Tuning a helical minibinder against an archaeal DUF371 protein

The starting design is a 74-residue minibinder that lays its first helix across the loops and strands of an archaeal DUF371 domain-containing protein.

Target: MLKYIFYAYGHKKIKGTHKTTFEITKDAHLTEKGDCIIAVRSTSALMDFPDKIKNAIRSTNAKIKMLLKVDNIVEEIIGFGHPQLQLSHPTDIVCRKSTYICPRTLMINSNKAAKDLSRNLIKKLQNENTKIEITVVVYHV

Starting design: NPENAGLTPPQLKEFKMRLTDMLDDHYREFERAGDPAAVAKAAALLAEVDAKDTYVGLAPVKRRIEGLVREFNQ

Backbone model:
Amino acid sequence: MLKYIFYAYGHKKIKGTHKTTFEITKDAHLTEKGDCIIAVRSTSALMDFPDKIKNAIRSTNAKIKMLLKVDNIVEEIIGFGHPQLQLSHPTDIVCRKSTYICPRTLMINSNKAAKDLSRNLIKKLQNENTKIEITVVVYHV
Amino acid sequence: NPENAGLTPPQLKEFKMRLTDMLDDHYREFERAGDPAAVAKAAALLAEVDAKDTYVGLAPVKRRIEGLVREFNQ
């Protein structure tokens, strides 16, 4: 079991309504179509993940748990790694319900997209001063 | 059903989600590049993917998405 923790922030334009993905990004901006972005000004992108974590994620047996914590709210997301994950994007981290793999993809077959995250969490994230703690835990099953 | 090329309903749903995800990712890339023509083309293709429910309908849209990406990358 390997664990990696980093931080990001809310933004007044966060919607959290995207049906198939959610995104955490180093960018500070949202566009009007940014319905998958749930956190901005992240301290890490996929490129920044430690090599041990990246290697663990690049396996057909990799199960990934992501914990999103704001104040006393903890949201749990479960998804899977894959040997073909590049884990190389310099700004973006995307969790997908689908099996689409690109440099932005952290996990596939996620049990949650943005629309599935609790509305209490999303409401807190609609504030630029809200700090979110992000924990990625990797298991091999 | 010959319109789905032997894909089950769950496999077709997955194919459609992958197309949407791919196109959404490139849409974001086109926005960052400041290319409004590419953004408009991607938005139109997203609407086409959403409207189609068969492999025969979606496969040509997939080819057009790939063409747009090549065009953008030169």
């Amino acid at each position: 079991m390997l664990k990696y923790i980093f931080y990001a922030y809310g933004h007044k334009k966060i919607k959290g309504t995207h049906k198939t993905t959610f995104e955490i990004t180093k960018d500070a901006h949202l566009t009007e179509k940014g319905d998958c972005i749930i956190a901005v000004r992240s301290t890490s992108a996929l490129m920044d993940f430690p090599d041990k974590i990246k290697n663990a994620i690049r396996s057909t047996n990799a199960k990934i748990k992501m914990l999103l914590k704001v104040d006393n709210i903890v949201e749990e997301i479960i998804g899977f790694g894959h040997p073909q994950l590049q884990l190389s994007h310099p700004t973006d981290i995307v969790c997908r319900k689908s099996t689409y793999i690109c440099p932005r993809t952290l996990m596939i077959n996620s049990n949650k997209a943005a629309k599935d995250l609790s509305r209490n969490l999303i409401k807190k994230l609609q504030n630029e001063n809200t700090k979110i703690e992000i924990t990625v835990v990797v298991y091999h099953v | 059903n010959p319109e789905n090329a032997g894909l089950t309903p769950p496999q077709l749903k997955e194919f459609k989600m992958r197309l949407t995800d791919m196109l959404d990712d490139h849409y974001r890339e086109f926005e960052r590049a400041g290319d409004p023509a590419a953004v408009a083309k991607a938005a139109a293709l997203l609407a086409e993917v959403d409207a189609k429910d068969t492999y025969v309908g979606l496969a040509p849209v997939k080819r057009r998405i790939e063409g747009l990406v090549r065009e953008f990358n030169q």

At one end of the interface, the binder's Glu14, Met17, Arg18 and Met22 rest on the target loop from Lys97 to Tyr100. In the middle, binder Asp21 and Asp25 pair with target arginines, and farther along, binder Arg28 and Arg32 meet an acidic patch. All structures and binding effects here are computed, not measured, and may be mistaken. Each design is compared with the incumbent, the best so far.

The first design, Met22 to Gln with Glu31 to Leu, is predicted to bind far less avidly than the incumbent. Gln22 still lies against target Tyr100, but leucine cannot keep the hydrogen bond to target Thr31. Either change could be responsible.

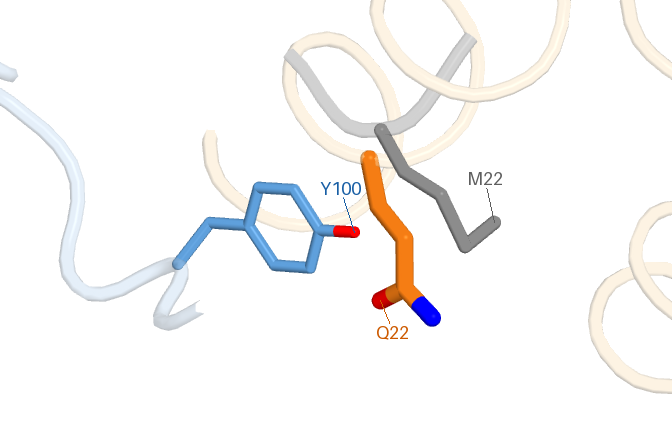
Met22 to Gln beside target Tyr100, with the old side chain gray, the new one orange and target residues blue. Here and below, any dashes link polar atoms that lie close in one sampled model; the text follows the consensus of the predictions, so the two can differ.

With Arg28 to Gln and Leu46 to Lys, predicted binding is weaker. Arg28 forms salt bridges with target Glu23, Asp27 and Asp92, whereas the neutral glutamine only leans on target Lys33. Position 46, in the second helix, makes no lasting contact either way.

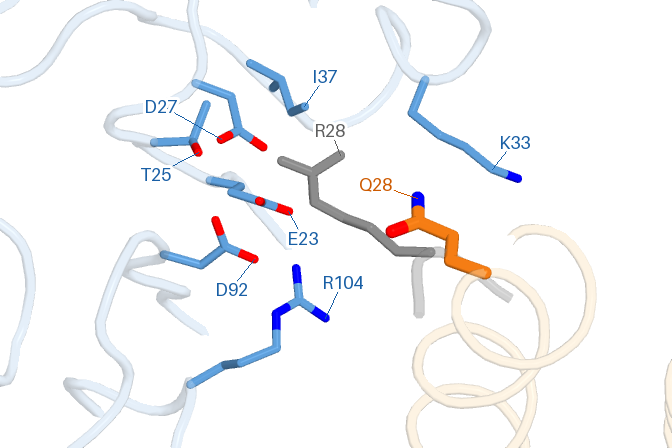
Arg28 to Gln with target Glu23, Asp27, Lys33 and Asp92.

Glu14 to Tyr with Asp24 to Ser is classed as reducing predicted affinity. Tyr14 keeps a hydrogen bond to target Thr99 but loses the one to its backbone. Ser24 holds target His18 but, being uncharged, gives up the salt bridge to target Lys33.

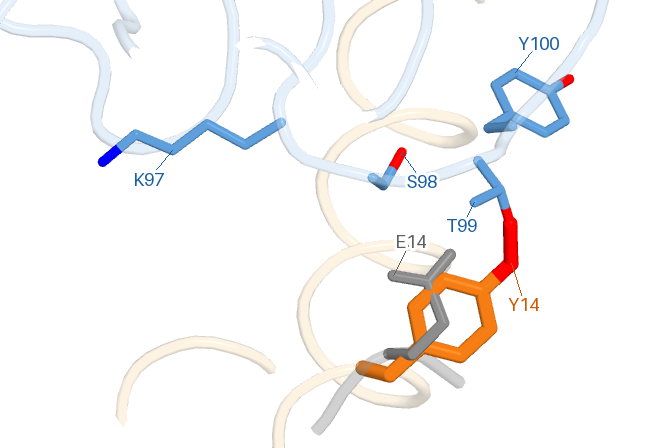
Glu14 to Tyr beside target Ser98 and Thr99.

The Glu14 to Gln variant is expected to bind much less avidly. The binder adopts another pose, with Gln14 against target Thr31 instead of Thr99. Since the side chains are similar in size, the carboxylate probably matters for holding the Thr99 loop.

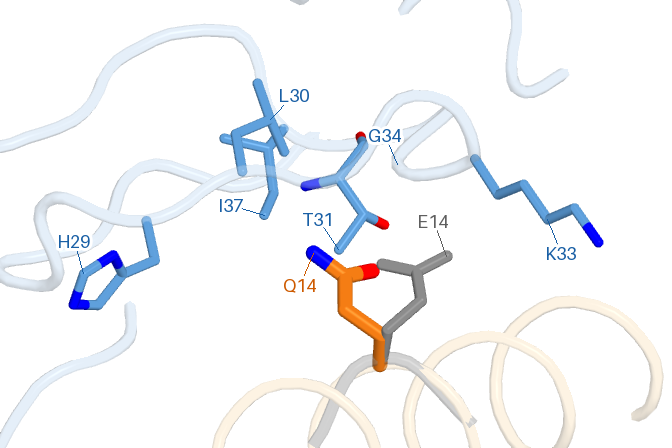
Glu14 to Gln near target Leu30 and Thr31, with the old binder laid onto the new pose.

Combining Glu14 to Gln with Arg32 to Lys gives weaker predicted binding. Again the pose changes, and Gln14 merely grazes the target from His29 to Glu32. Lys32 retains neither the arginine's salt bridges to target Asp27 and Asp92 nor its hydrogen bond to Thr91.

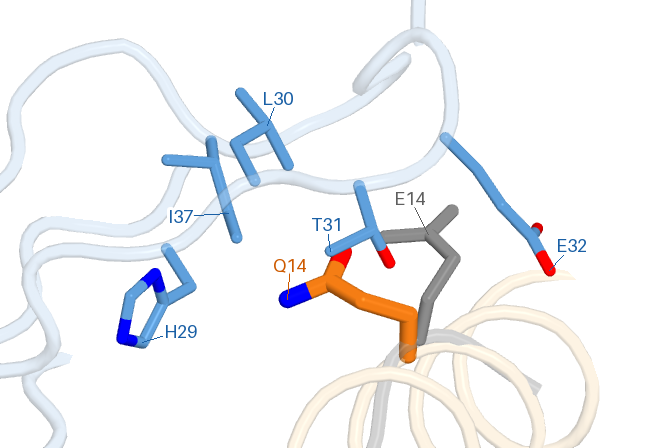
Glu14 to Gln near target His29 to Glu32, with the old binder laid onto the new pose.

Arg28 to Gln alone sharply reduces predicted affinity. No reliable pose emerges, suggesting that this arginine's hold on the acidic patch helps locate the helix. The contacts do not explain why the loss is milder alongside Lys46.

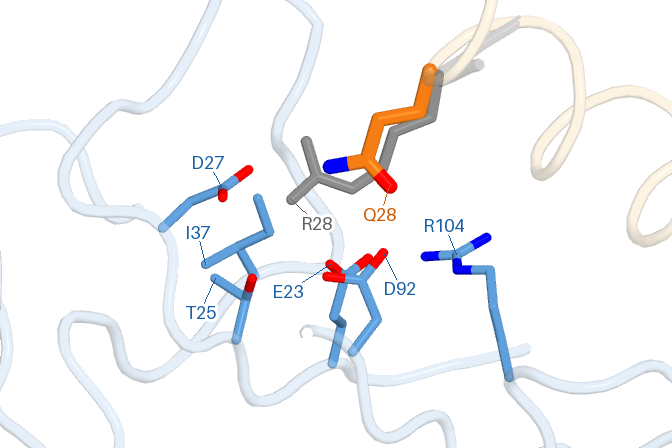
Arg28 to Gln with target Glu23, Asp27 and Asp92, with the variant laid onto the earlier pose.

The Arg32 to Lys variant is predicted to bind far less avidly. Lysine pairs with target Asp27 but loses Asp92 and Thr91, and sits near the positive target Arg104. Binder Arg28 also sheds contacts. A single amino group seems unable to span the partners that arginine's broad guanidinium reaches.

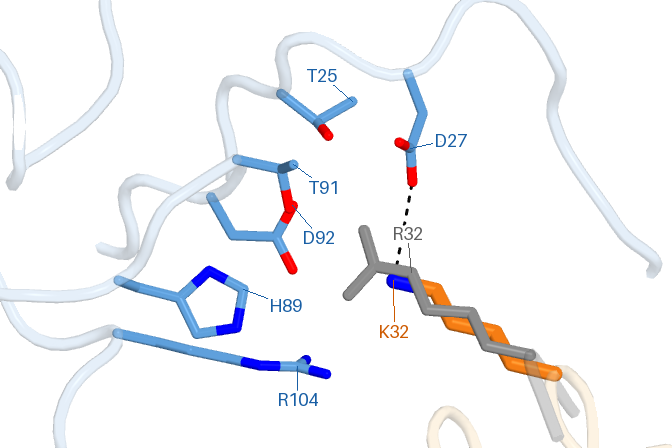
Arg32 to Lys among target Asp27, Thr91, Asp92 and Arg104.

With Arg32 to Asn, the binder is expected to bind much more weakly. The short, neutral side chain finds no steady partner and the pose changes, consistent with a need for both reach and charge.

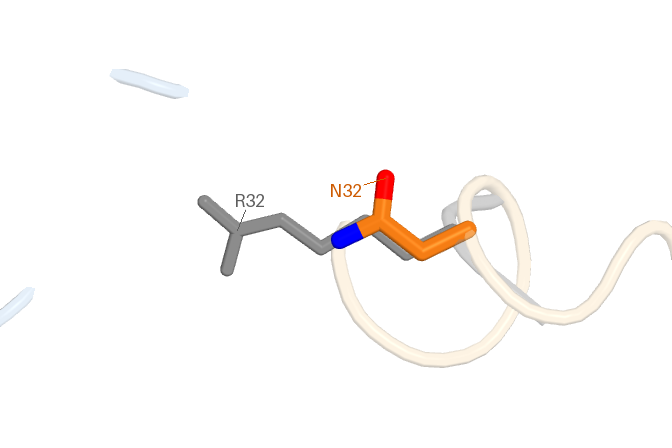
Arg32 to Asn, with the old binder laid onto the new pose and no target residue close enough to draw.

Met17 to Gln with Arg32 to Phe greatly lowers predicted affinity. The design has no dependable pose. It replaces both the methionine nestled against target Thr20, Lys97 and Ser98 and the arginine at the acidic patch, so the cost of Gln17 itself is unknown.

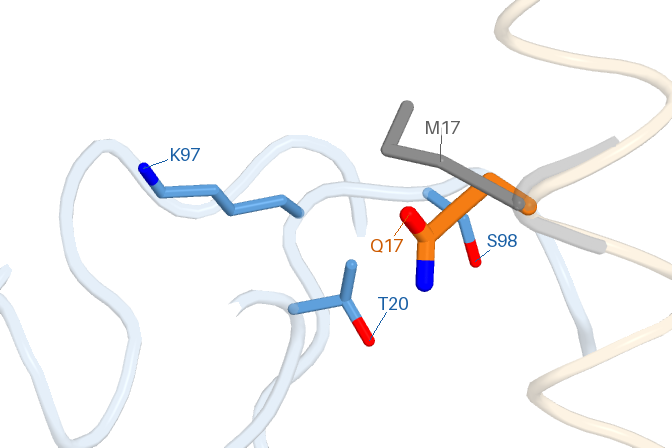
Met17 to Gln with target Thr20, Lys97 and Ser98, with the variant laid onto the earlier pose.

Asp21 to Gln with Tyr27 to Phe is expected to bind far less avidly. This design also lacks a trustworthy pose. Asp21 hydrogen-bonds to target Thr20 and Ser98 and pairs with Arg96, so neutralizing it looks more disruptive than taking a hydroxyl from the ring beside target Lys33, though neither substitution is tested alone.

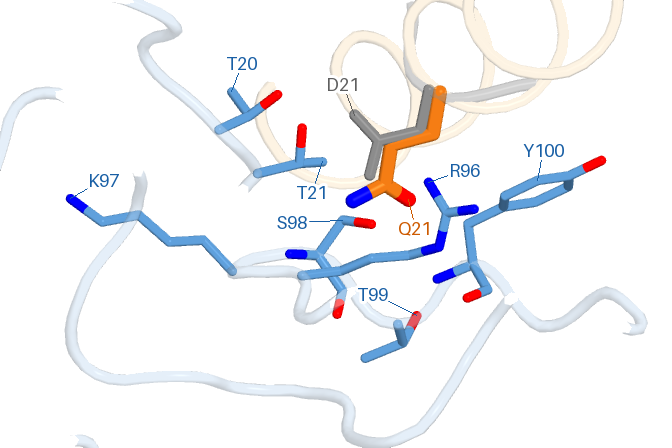
Asp21 to Gln with target Thr20, Arg96 and Ser98, with the variant laid onto the earlier pose.

With Leu19 to Val, predicted binding is stronger, and this design becomes the incumbent. Neither side chain, though in the first helix, steadily touches the target, so the contacts do not explain the gain.

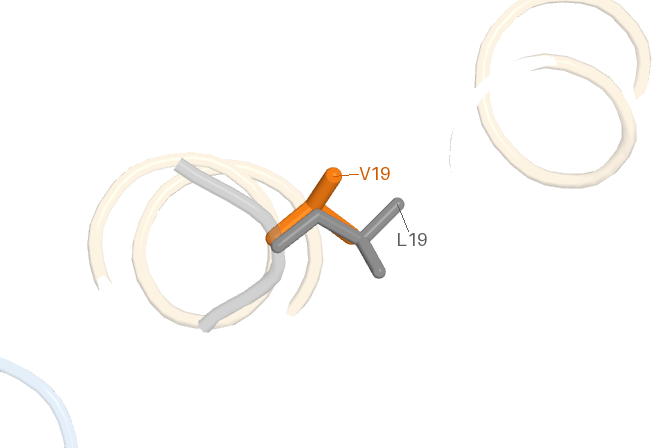
Leu19 to Val, with no target residue close enough to draw.

Glu14 to Asp with Glu29 to Leu enhances predicted affinity, and both are carried forward. The shorter aspartate keeps the carboxylate and the hydrogen bonds to target Thr99, backbone included. Position 29 has no steady contact before or after, and the credit cannot be divided. In this model, binder Arg32 pairs with target Glu23 and Asp92.

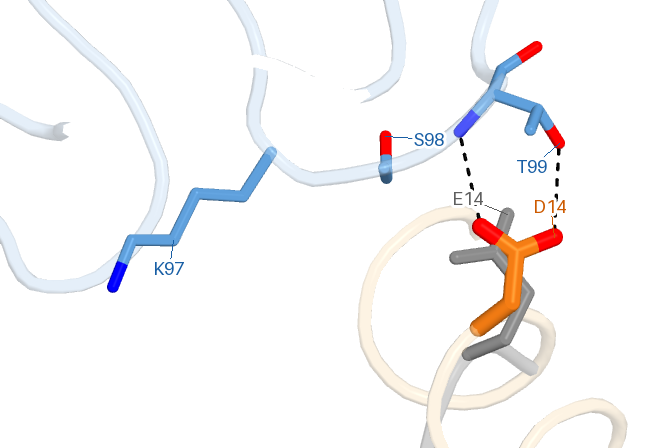
Glu14 to Asp beside target Lys97, Ser98 and Thr99.

The Pro60 to Val variant is predicted to bind much less avidly. Neither residue, in the third helix, engages the target, yet the pose shifts. Proline's rigid ring may help shape the binder, but the contacts offer no explanation.

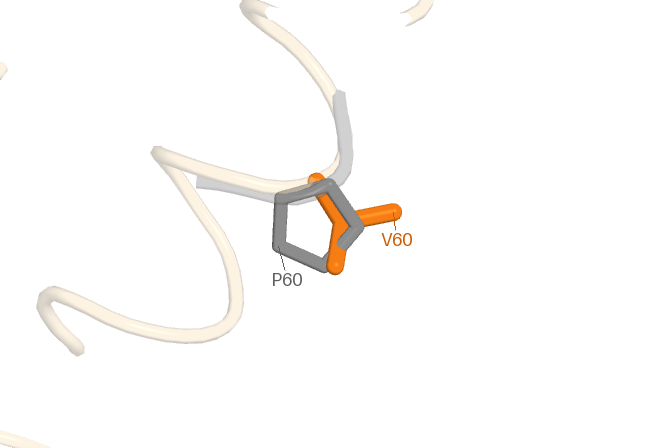
Pro60 to Val, with the old binder laid onto the new pose and no target residue close enough to draw.

With Arg32 to Lys and Ala42 to Thr, predicted binding is far weaker. The binder sits differently, and the salt bridges to target Glu23 and Asp92 disappear. Position 42 stays off the interface in both forms.

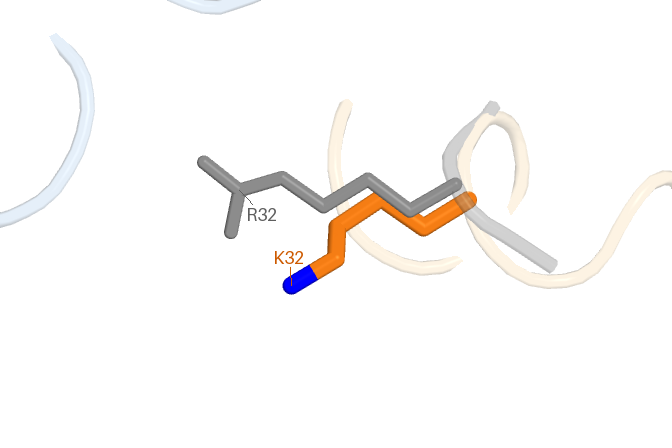
Arg32 to Lys, with the old binder laid onto the new pose and no target residue close enough to draw.

Arg32 to Lys alone, on the current incumbent, strongly reduces predicted affinity. Lysine trades target Glu23 and Asp92 for Asp27. As before, positive charge by itself appears insufficient.

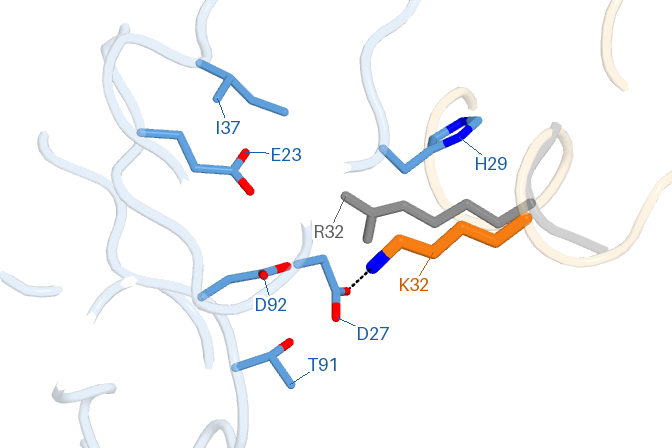
Arg32 to Lys among target Glu23, Asp27 and Asp92.

The Arg32 to Leu variant is predicted to bind less avidly. A hydrocarbon side chain cannot pair with the target's acids, and the binder moves to a different pose with Leu32 unengaged.

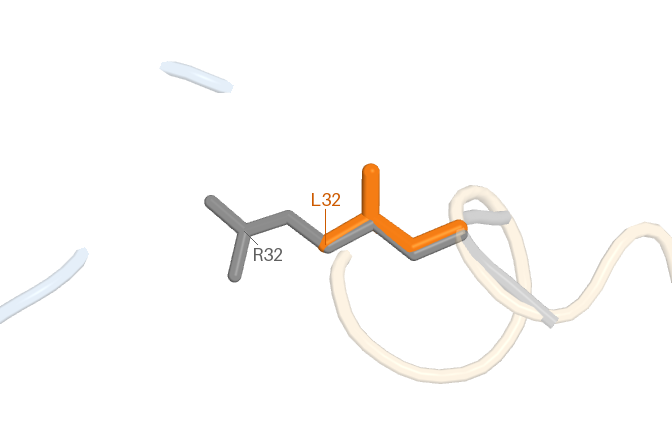
Arg32 to Leu, with the old binder laid onto the new pose and no target residue close enough to draw.

With Asp24 to Ser and Ala43 to Asp, predicted binding is stronger, and both join the incumbent. Serine keeps the hydrogen bond to target His18, while Asp43 brings the second helix into play through a salt bridge to target Lys33. Binder Arg28 also regains contact with target Glu23 and Thr25. The new charge pair is a plausible contributor, but it is not isolated.

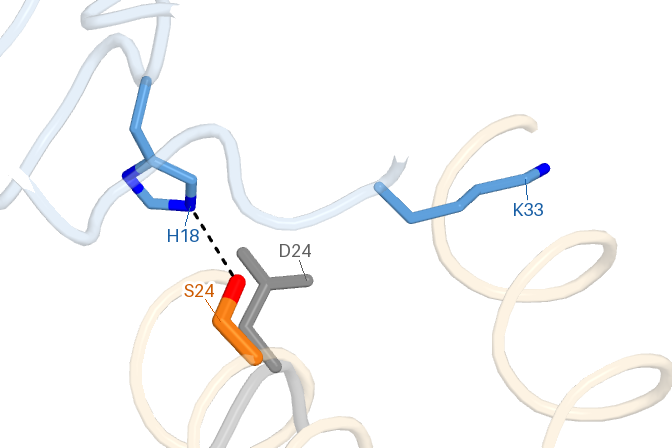
Asp24 to Ser with target His18 and Lys33.

Asp21 to Tyr with Arg28 to Asn greatly reduces predicted affinity. No convincing pose is found. A bulky ring replaces the acid at target Arg96 and a short amide replaces the arginine at the acidic patch, probably undoing both anchors.

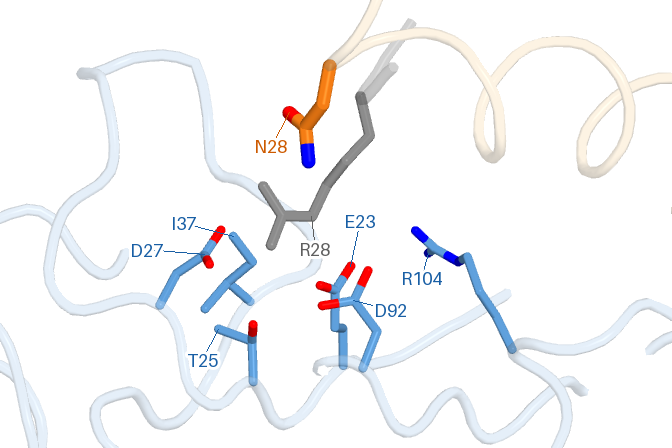
Arg28 to Asn with target Glu23, Asp27 and Asp92, with the variant laid onto the earlier pose.

Asp14 to Leu with Arg28 to Lys is expected to bind far less avidly. Leucine lies against target Ser98 and Thr99 but its side chain cannot hydrogen-bond. Lys28 keeps target Glu23 and Asp92 while losing Asp27, Thr25 and Ile37. Both losses may contribute.

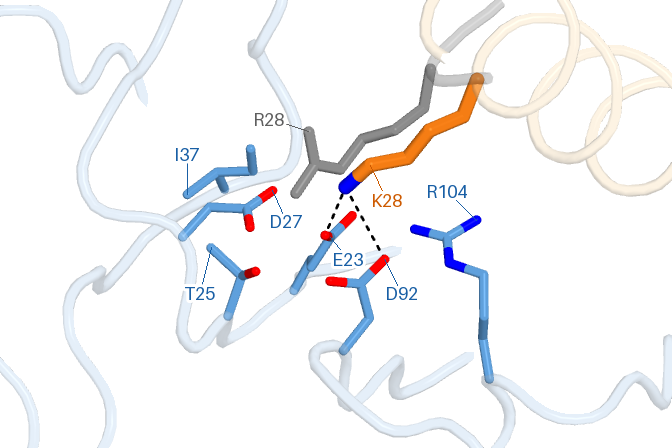
Arg28 to Lys among target Glu23, Thr25, Asp27 and Asp92.

The best design overall carries Glu14 to Asp, Leu19 to Val, Asp24 to Ser, Glu29 to Leu and Ala43 to Asp. It is predicted to bind far better than the start, with a confidently modelled interface.

Final design: NPENAGLTPPQLKDFKMRVTDMLSDHYRLFERAGDPAAVAKADALLAEVDAKDTYVGLAPVKRRIEGLVREFNQ

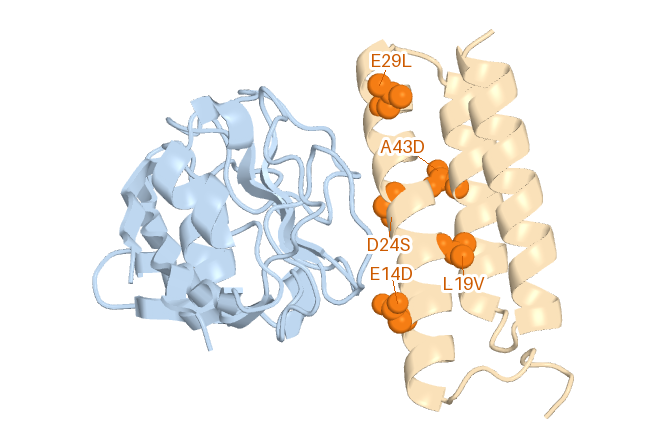
The final complex, with the target pale blue, the binder pale orange and the side chains that differ from the start as orange spheres.

For this target, the predictions favor a helix with complementary charges. Binder positions 28 and 32 want arginine against target Glu23, Asp27 and Asp92, and position 14 wants a carboxylate at target Thr99. The best design also keeps Asp21 and Asp25 facing the target's Arg96 and Arg104, and Met17, Arg18 and Met22 against its Lys97 to Tyr100 loop, though none of these is tested alone. A small polar residue at 24 serves target His18, and an acid at 43 can reach target Lys33.

The predictions argue against neutralizing positions 14, 21, 28 or 32, or treating lysine as a stand-in for arginine. Away from the interface, they favor Val19 and keeping Pro60, for reasons the contacts do not reveal.